The surface that the binder covers is mostly helical, a patch where proline, valine, leucine and aromatic side chains lie among polar and charged ones. It belongs to an archaeal DUF2096 domain-containing protein, and the binder is a nanobody of 114 residues. Every verdict on binding here is computed from the interface of a predicted structure, and nothing is measured.

The target sequence, possibly one domain of the protein: MSSYENVWRALAELITEFRRRNLGIPPQVMDDLRSAKTLIEVLKLDPSVVETTERIEGYLRNVESYLLPVVQNEFEPSAAEEWMRRVEEAWRVLPRAREAPIRFVPGLPRGQHWVRIRVEELLNVDEVGEMAEEEGVSWRIEEDGYVLVYGEGTKVKSLIKRIAKKLRNEGEAV

The starting nanobody: QVQLQESGGGLVQAGGSLRLSCAASGSISSINSMGWYRQAPGKQREFVAISNDTYEYYAGSVKGRFTISRDNAKNTVYLQMNSLEPEDTAVYYCNVFASRVLYWGQGTQVTVSA

Predicted complex (target, then binder):
């Protein structure tokens, strides 16, 4: 489970509270929250992309930089303190990152990038295959039901980002 | 400890312009955002504008007339206020969100006469 999802969820809940209070939320704050969610999904699919964590943190901090000053100005002191504590707690319970185990896939050409994707209710094998072919990425179904995607690194990363955006959009349900 | 100093307030006729500045000093390790709020007589303090590393955002009542900008080398935020209206009369406060702490200035008076 991505440790950043807890922070993302706390900030999303705070945004819901802003809407309940009729407080404005800049479109750019929503853009940053959406960007963070996409990268969180990328990290779940491909934990090897180390720079993704710094970008996730950057987007989440940008959201905080708007929301928290407004909380301190607009909310009752006890409510403001509670929300500040909930957000801080979400950051504090980030697990210490452990590098994902390096897995080896026999039979792939040297220097190729690869990702194993668990196909779930929101994403099926046909959709993954079609996206992979459009991006110029090879793919196959593994015996355990996972889909292996592999190929040139930039193309695989582009494919993973497309899949993450699709999962983010279907999870938003509007 | 961060200290904020606003300047640039004053009296101006409707349609005129003013430029506010707010310099942050003291023990500053990093600034996440800087912004402006205002409080008109008899009203609660309201949001005006905010700037962070990525974007700027404005209250609807000032969008198109006010421009926020930052000089990160000087830890200073500016508010260019054009096409001022009497309804813009207020004490203007800057704020700074730095190292997860929110700081407020003491305010500068802006008065717009008809």
């Amino acid at each position: 489970m991505s440790s950043y999802e807890n922070v993302w969820r706390a900030l999303a809940e705070l945004i819901t509270e802003f809407r309940r209070r009729n407080l404005g939320i800049p479109p750019q704050v929503m853009d940053d929250l959406r960007s963070a969610k996409t990268l969180i999904e990328v990290l779940k699919l491909d934990p090897s992309v180390v720079e993704t964590t710094e970008r996730i943190e950057g987007y989440l901090r940008n959201v905080e930089s708007y929301l928290l000053p407004v909380v301190q100005n607009e909310f009752e002191p006890s409510a403001a303190e509670e929300w500040m504590r909930r957000v801080e707690e979400a950051w504090r319970v980030l697990p210490r990152a452990r590098e994902a185990p390096i897995r080896f896939v026999p039979g792939l050409p040297r220097g190729q990038h690869w990702v194993r994707i668990r196909v779930e209710e929101l994403l099926n094998v046909d959709e993954v295959g079609e996206m992979a072919e459009e991006e110029g990425v090879s793919w196959r179904i593994e015996e355990d039901g996972y889909v292996l995607v592999y190929g040139e690194g930039t193309k695989v990363k582009s494919l993973i980002k497309r899949i993450a955006k699709k999962l983010r959009n279907e999870g938003e349900a509007v | 400890q961060v200290q904020l100093q606003e300047s640039g307030g004053g009296l101006v006729q409707a349609g005129g312009s003013l430029r506010l500045s707010c310099a942050a000093s003291g023990s500053i390790s990093s600034i996440n955002s800087m912004g402006w709020y205002r409080q008109a007589p008899g009203k609660q303090r309201e949001f005006v504008a905010i700037s962070n590393d990525t974007y700027e955002y404005y209250a609807g009542s000032v969008k198109g007339r006010f421009t926020i900008s930052r000089d990160n080398a000087k830890n200073t935020v500016y508010l260019q206020m054009n096409s001022l209206e009497p309804e813009d009369t207020a004490v203007y406060y800057c704020n700074v969100f730095a190292s997860r702490v929110l700081y407020w200035g003491q305010g500068t008076q802006v008065t717009v006469s008809a």

Residues are numbered sequentially along each chain, without an antibody numbering scheme. Each trial makes a swap in the running best nanobody and is compared with it.

What happens with V101T, at a CDR3 valine that has no lasting contact with the target? Predicted binding is essentially unchanged, and the starting design stays. Threonine finds no steady partner either, which probably explains why its hydroxyl matters so little.

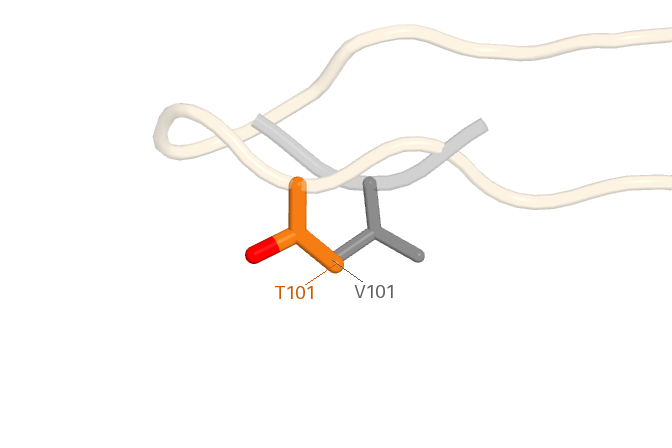
V101T, with the old side chain gray and the new one orange; target residues, blue in close-ups, are too distant to be drawn here. Only one of the repeated predictions is pictured each time, with dashes for its possible hydrogen bonds; the text goes by what most predictions agree on, which may be fewer bonds.

Next door, the binder's Arg100 forms a salt bridge with the target's Glu64 and rests against its Trp91. How does R100F fare? It ranks lower. The model cannot place this binder with confidence, so the loss of the charge pair is only a possible cause.

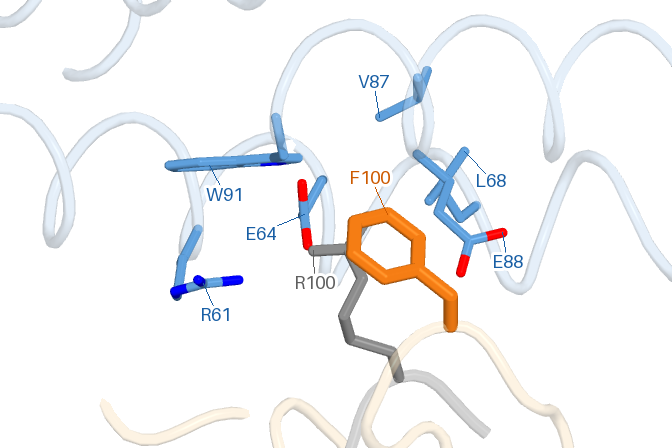
R100F beside the target's Arg61, Glu64, Glu88 and Trp91.

Does E56I matter, given that Glu56 in CDR2 only grazes the target's Gln28? By the model, the design is less likely to bind. No reliable binding arrangement emerges, and the faint original contact does not explain why.

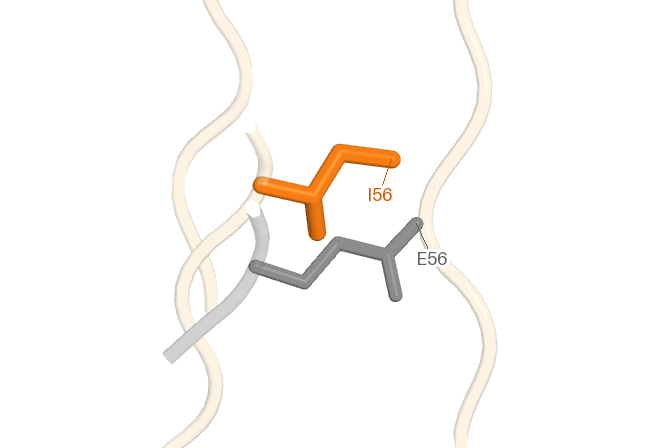
E56I, with no target residue near enough to be drawn.

What about R100L, which puts an aliphatic side chain where arginine meets the target's Glu64 and Trp91? Predicted binding is reduced. Leucine lies against the target's Glu88 and Trp91 but cannot form a salt bridge, so in this version of the binder it may be giving up a useful charge pair.

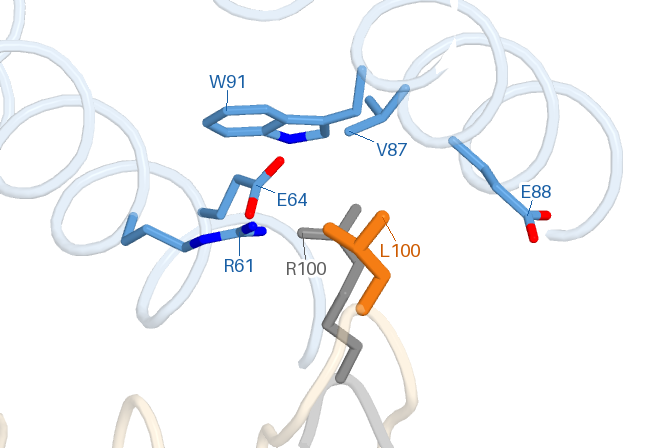
R100L among the target's Arg61, Glu64, Glu88 and Trp91.

Tyr55 in CDR2 leans on the target's Gln28. What comes of removing its hydroxyl with Y55F? The design ranks higher and becomes the running best. Phenylalanine touches the target's Pro26 and Val29 as well as Gln28. Elsewhere, the binder's Thr54 gains a hydrogen bond to the target's Asp32, while its Ser33 and Leu102 settle against the target's Ser65 and Met84, respectively. A ring without the hydroxyl probably sits more comfortably beside nonpolar proline and valine.

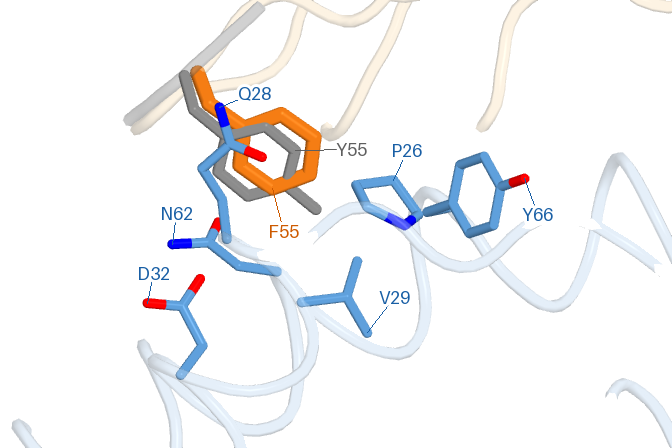
Y55F with the target's Pro26, Gln28, Val29 and Asp32.

Leu102 in CDR3 now reaches the target's Leu68, Pro69, Gln72 and Met84. Where does L102V leave the design? Predicted binding is greatly improved, and the running best becomes Y55F+L102V. Valine keeps only the contacts with Pro69 and Gln72. The binder's Phe97 also comes to touch that proline, while its Trp104 stops resting on that glutamine. The contacts alone do not explain so large a gain, but a side chain branched at its beta carbon, next to the backbone, may steady the loop.

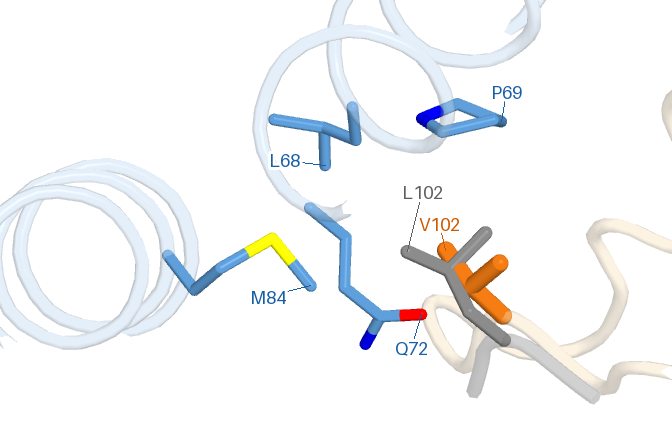
L102V facing the target's Leu68, Pro69, Gln72 and Met84.

How does the model respond to Y57L, where a CDR2 tyrosine lies against the target's Pro26 and Tyr66? It ranks the design lower. Leucine keeps both partners and adds the target's Gln28, and the binder's Phe55 reaches the target's Asp32. However, the binder's Ser33 loses its hold on the target's Ser65, and framework Tyr37 loses a hydrogen bond to the backbone of the target's Val70. The flat ring may help to seat the wider interface.

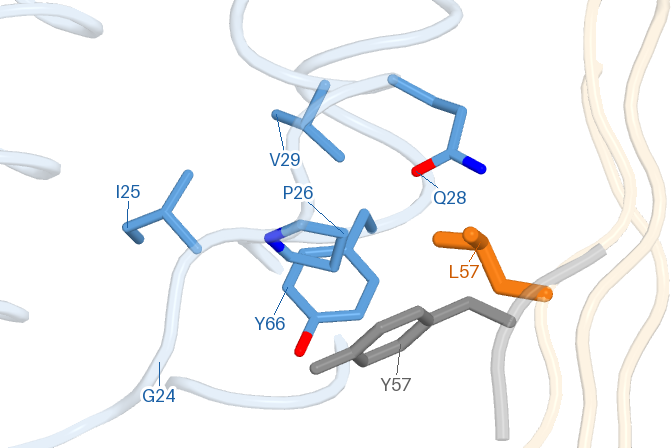
Y57L near the target's Pro26, Gln28 and Tyr66.

Ile50, also in CDR2, touches the target's Tyr66. What does trimming it with I50V do? The ranking is about the same, so isoleucine stays. Valine still reaches that tyrosine, suggesting that the extra carbon is dispensable.

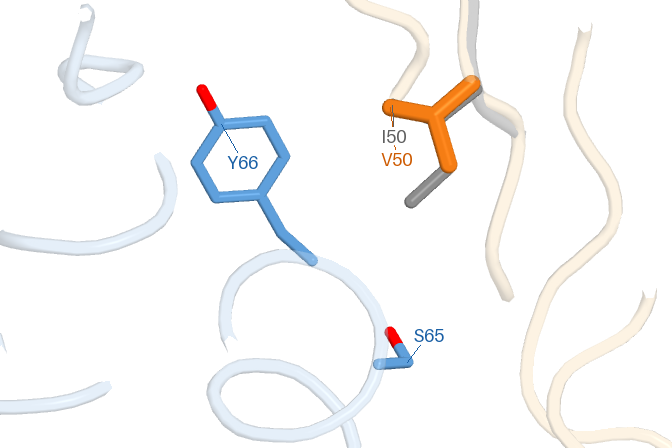
I50V beside the target's Ser65 and Tyr66.

And what of V102I, which enlarges the binder's valine against the target's Pro69 and Gln72? Predicted binding holds level, and valine is retained. Isoleucine adds the target's Leu68 to those contacts, and the binder's Arg100 regains a salt bridge with the target's Glu64, without evident benefit. Valine and isoleucine are both nonpolar and beta-branched, which may count for more here than reach.

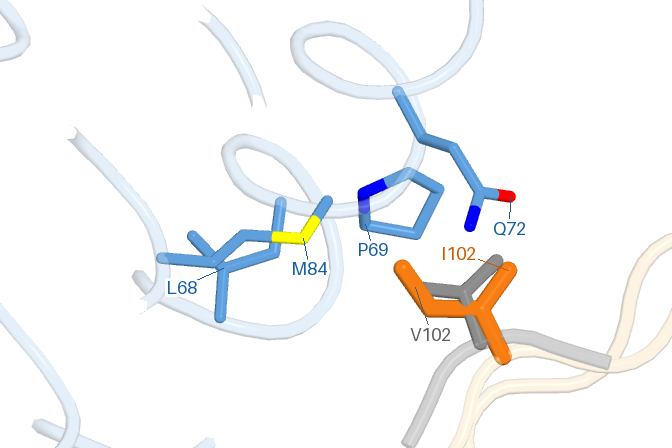
V102I with the target's Leu68, Pro69, Gln72 and Met84.

Ser33 in CDR1 nestles against the target's Ser65 and hydrogen-bonds to its backbone. What follows from S33Y? The design is far less likely to bind, by the model. There is no trustworthy complex to inspect, but a bulky ring plausibly cannot fit where serine approaches the helix so closely.

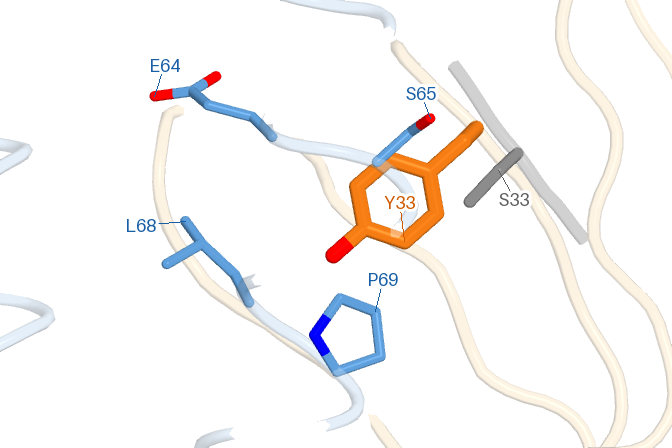
S33Y alongside the target's Glu64, Ser65, Leu68 and Pro69.

What if I50N puts a polar amide where the binder's isoleucine meets the target's Tyr66? Predicted binding is sharply reduced. Asparagine leaves that ring and hydrogen-bonds to the target's Ser65, which loses its contacts with the binder's Ser33. Other contacts shift too, with framework Tyr37 moving from the target's Asn73 to lie against its Val70. The new hydrogen bond seems a poor exchange for nonpolar cover over the tyrosine.

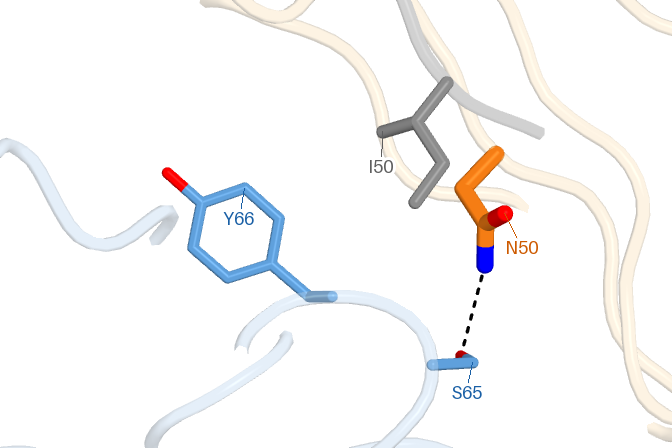
I50N next to the target's Ser65 and Tyr66.

Threonine has nearly the shape of valine. How does V102T rank, at the binder's contact with the target's Pro69 and Gln72? It comes out far lower. Threonine touches and hydrogen-bonds to Gln72 but loses Pro69, and the binder's Thr54 and Trp104 lose their respective hydrogen bonds to the target's Asp32 and Gln72. Branching is apparently not enough unless the side chain is also nonpolar.

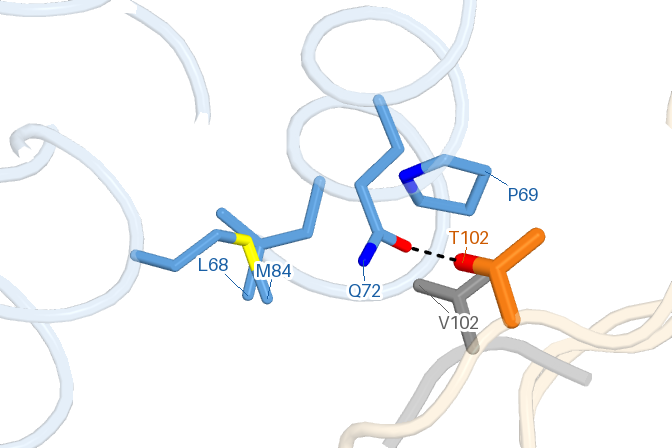
V102T opposite the target's Leu68, Pro69, Gln72 and Met84.

The binder's Phe55 sits against the target's Pro26, Gln28 and Val29. What does the larger ring of F55W bring? The model finds this design more likely to bind, and it becomes the running best. Tryptophan gives up Pro26, keeps Gln28 and Val29, and hydrogen-bonds to the target's Asp32, which the binder's Thr54 no longer does. The binder's Ile50 gains contact with the target's Ser65 as Ser33 in CDR1 loses it, and the backbone of the binder's Glu56 hydrogen-bonds to the target's Gln28. The indole probably suits this spot by combining a broad nonpolar face with an NH donor for the aspartate.

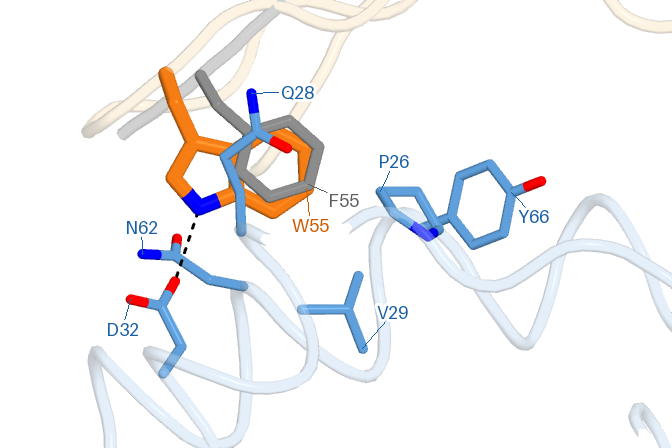
F55W among the target's Pro26, Gln28, Val29 and Asp32.

With the binder's Ile50 now touching the target's Ser65 and Tyr66, what is the effect of I50L? Predicted binding hardly moves, and the swap is not kept. Leucine holds only Tyr66, while the binder's Trp55 picks up the target's Asn62. An aliphatic contact with the tyrosine again appears sufficient, whatever its exact shape.

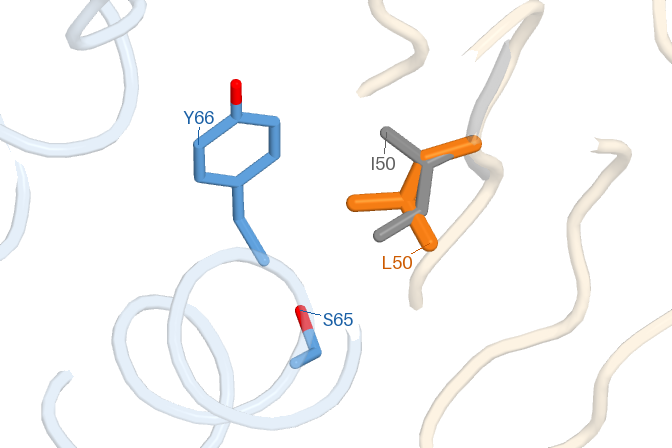
I50L with the target's Ser65 and Tyr66.

In the running best, Tyr57 rests on the target's Pro26. How does Y57F compare? The two rank about equally, so tyrosine remains. Phenylalanine makes the same contact, which suggests that the hydroxyl contributes little.

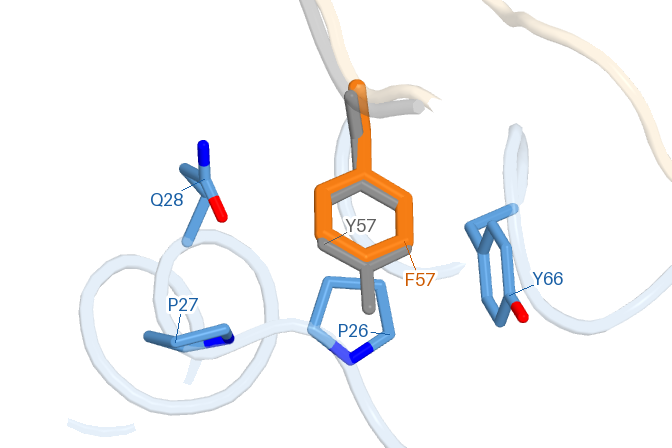
Y57F beside the target's Pro26, Pro27, Gln28 and Tyr66.

The binder's Arg100 now lies against the target's Trp91 and Arg61, close to the latter's positive charge. What does R100I do in this setting? Predicted binding is about the same, and arginine stays. Isoleucine touches the target's Glu88 instead. There is no salt bridge to lose this time, and relief from repulsion may offset the lost contacts. Because the rest of the binder has changed, this does not show that isoleucine suits the position better than leucine or phenylalanine.

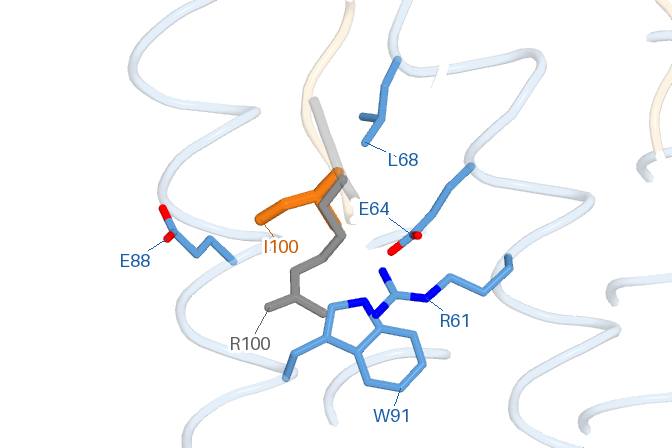
R100I near the target's Arg61, Glu64, Glu88 and Trp91.

Phe97 in CDR3 covers the target's Glu64, Ser65 and Leu68. Does adding a hydroxyl with F97Y change anything? By the model, the design is about as likely to bind, and phenylalanine is kept. Tyrosine preserves those contacts and adds a hydrogen bond to Glu64, which may only repay the cost of taking both groups away from water.

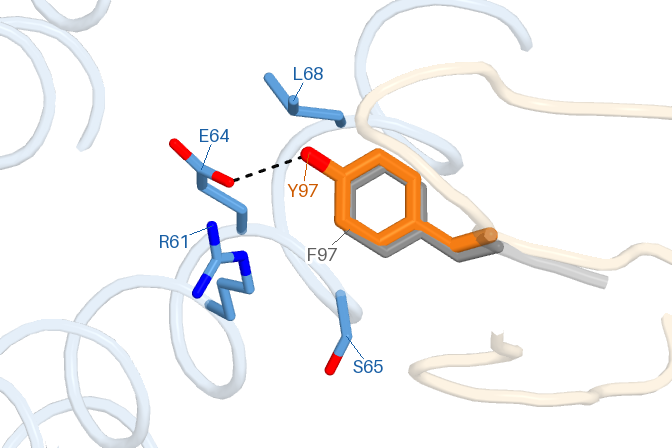
F97Y against the target's Arg61, Glu64, Ser65 and Leu68.

What happens when Y57M replaces the binder's ring on the target's Pro26 with a flexible chain? The design ranks lower. Methionine reaches the target's Pro26, Gln28 and Tyr66, but among several shifts elsewhere, the binder's Ile50 leaves Tyr66 and its Glu56 loses the backbone hydrogen bond to Gln28. Taken with leucine and phenylalanine, this suggests that an aromatic ring here helps keep other contacts in place.

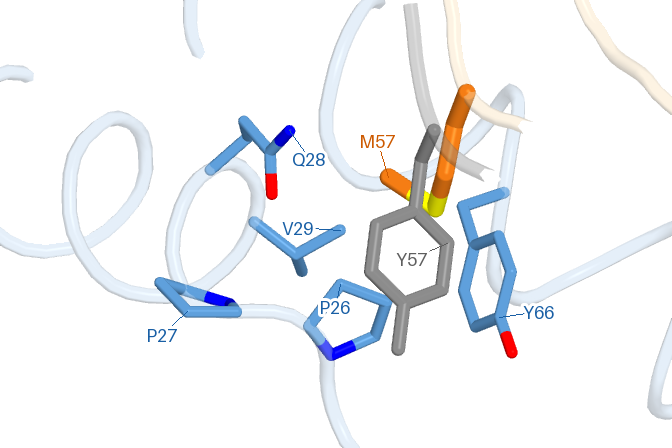
Y57M with the target's Pro26, Gln28, Val29 and Tyr66.

The best design overall is Y55W+L102V, which ranks far higher than the start and has a confidently predicted interface.

Its sequence is: QVQLQESGGGLVQAGGSLRLSCAASGSISSINSMGWYRQAPGKQREFVAISNDTWEYYAGSVKGRFTISRDNAKNTVYLQMNSLEPEDTAVYYCNVFASRVVYWGQGTQVTVSA

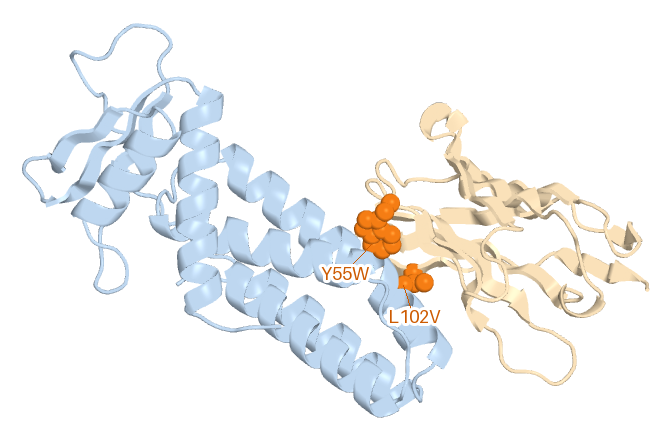
The whole final complex, with the target pale blue, the binder pale orange, and the binder's changed side chains, Trp55 and Val102, as orange spheres.

So what does this target want from a binder? The predictions favor tryptophan at binder position 55, lying on the target's Gln28 and Val29 and hydrogen-bonding to its Asp32. At position 102 they favor a nonpolar, beta-branched side chain, valine or isoleucine, against the target's Leu68, Pro69 and Gln72. They also favor an aliphatic residue at 50 for the target's Tyr66 and an aromatic ring at 57 for its Pro26, while phenylalanine and tyrosine serve equally at 97. The binder's Asn52 and Thr54, along with framework Tyr37, Gln44, Arg45, Phe47 and Trp104, complete the modelled interface, though no trial tests them.

The predictions argue against asparagine at 50, threonine at 102, a bulky ring at 33, isoleucine at 56 and the loss of the ring at 57. They also counsel care in replacing the binder's Arg100 where it pairs with the target's Glu64. Throughout, they favor a side chain whose shape and polarity match its patch of the target over one that merely adds contacts.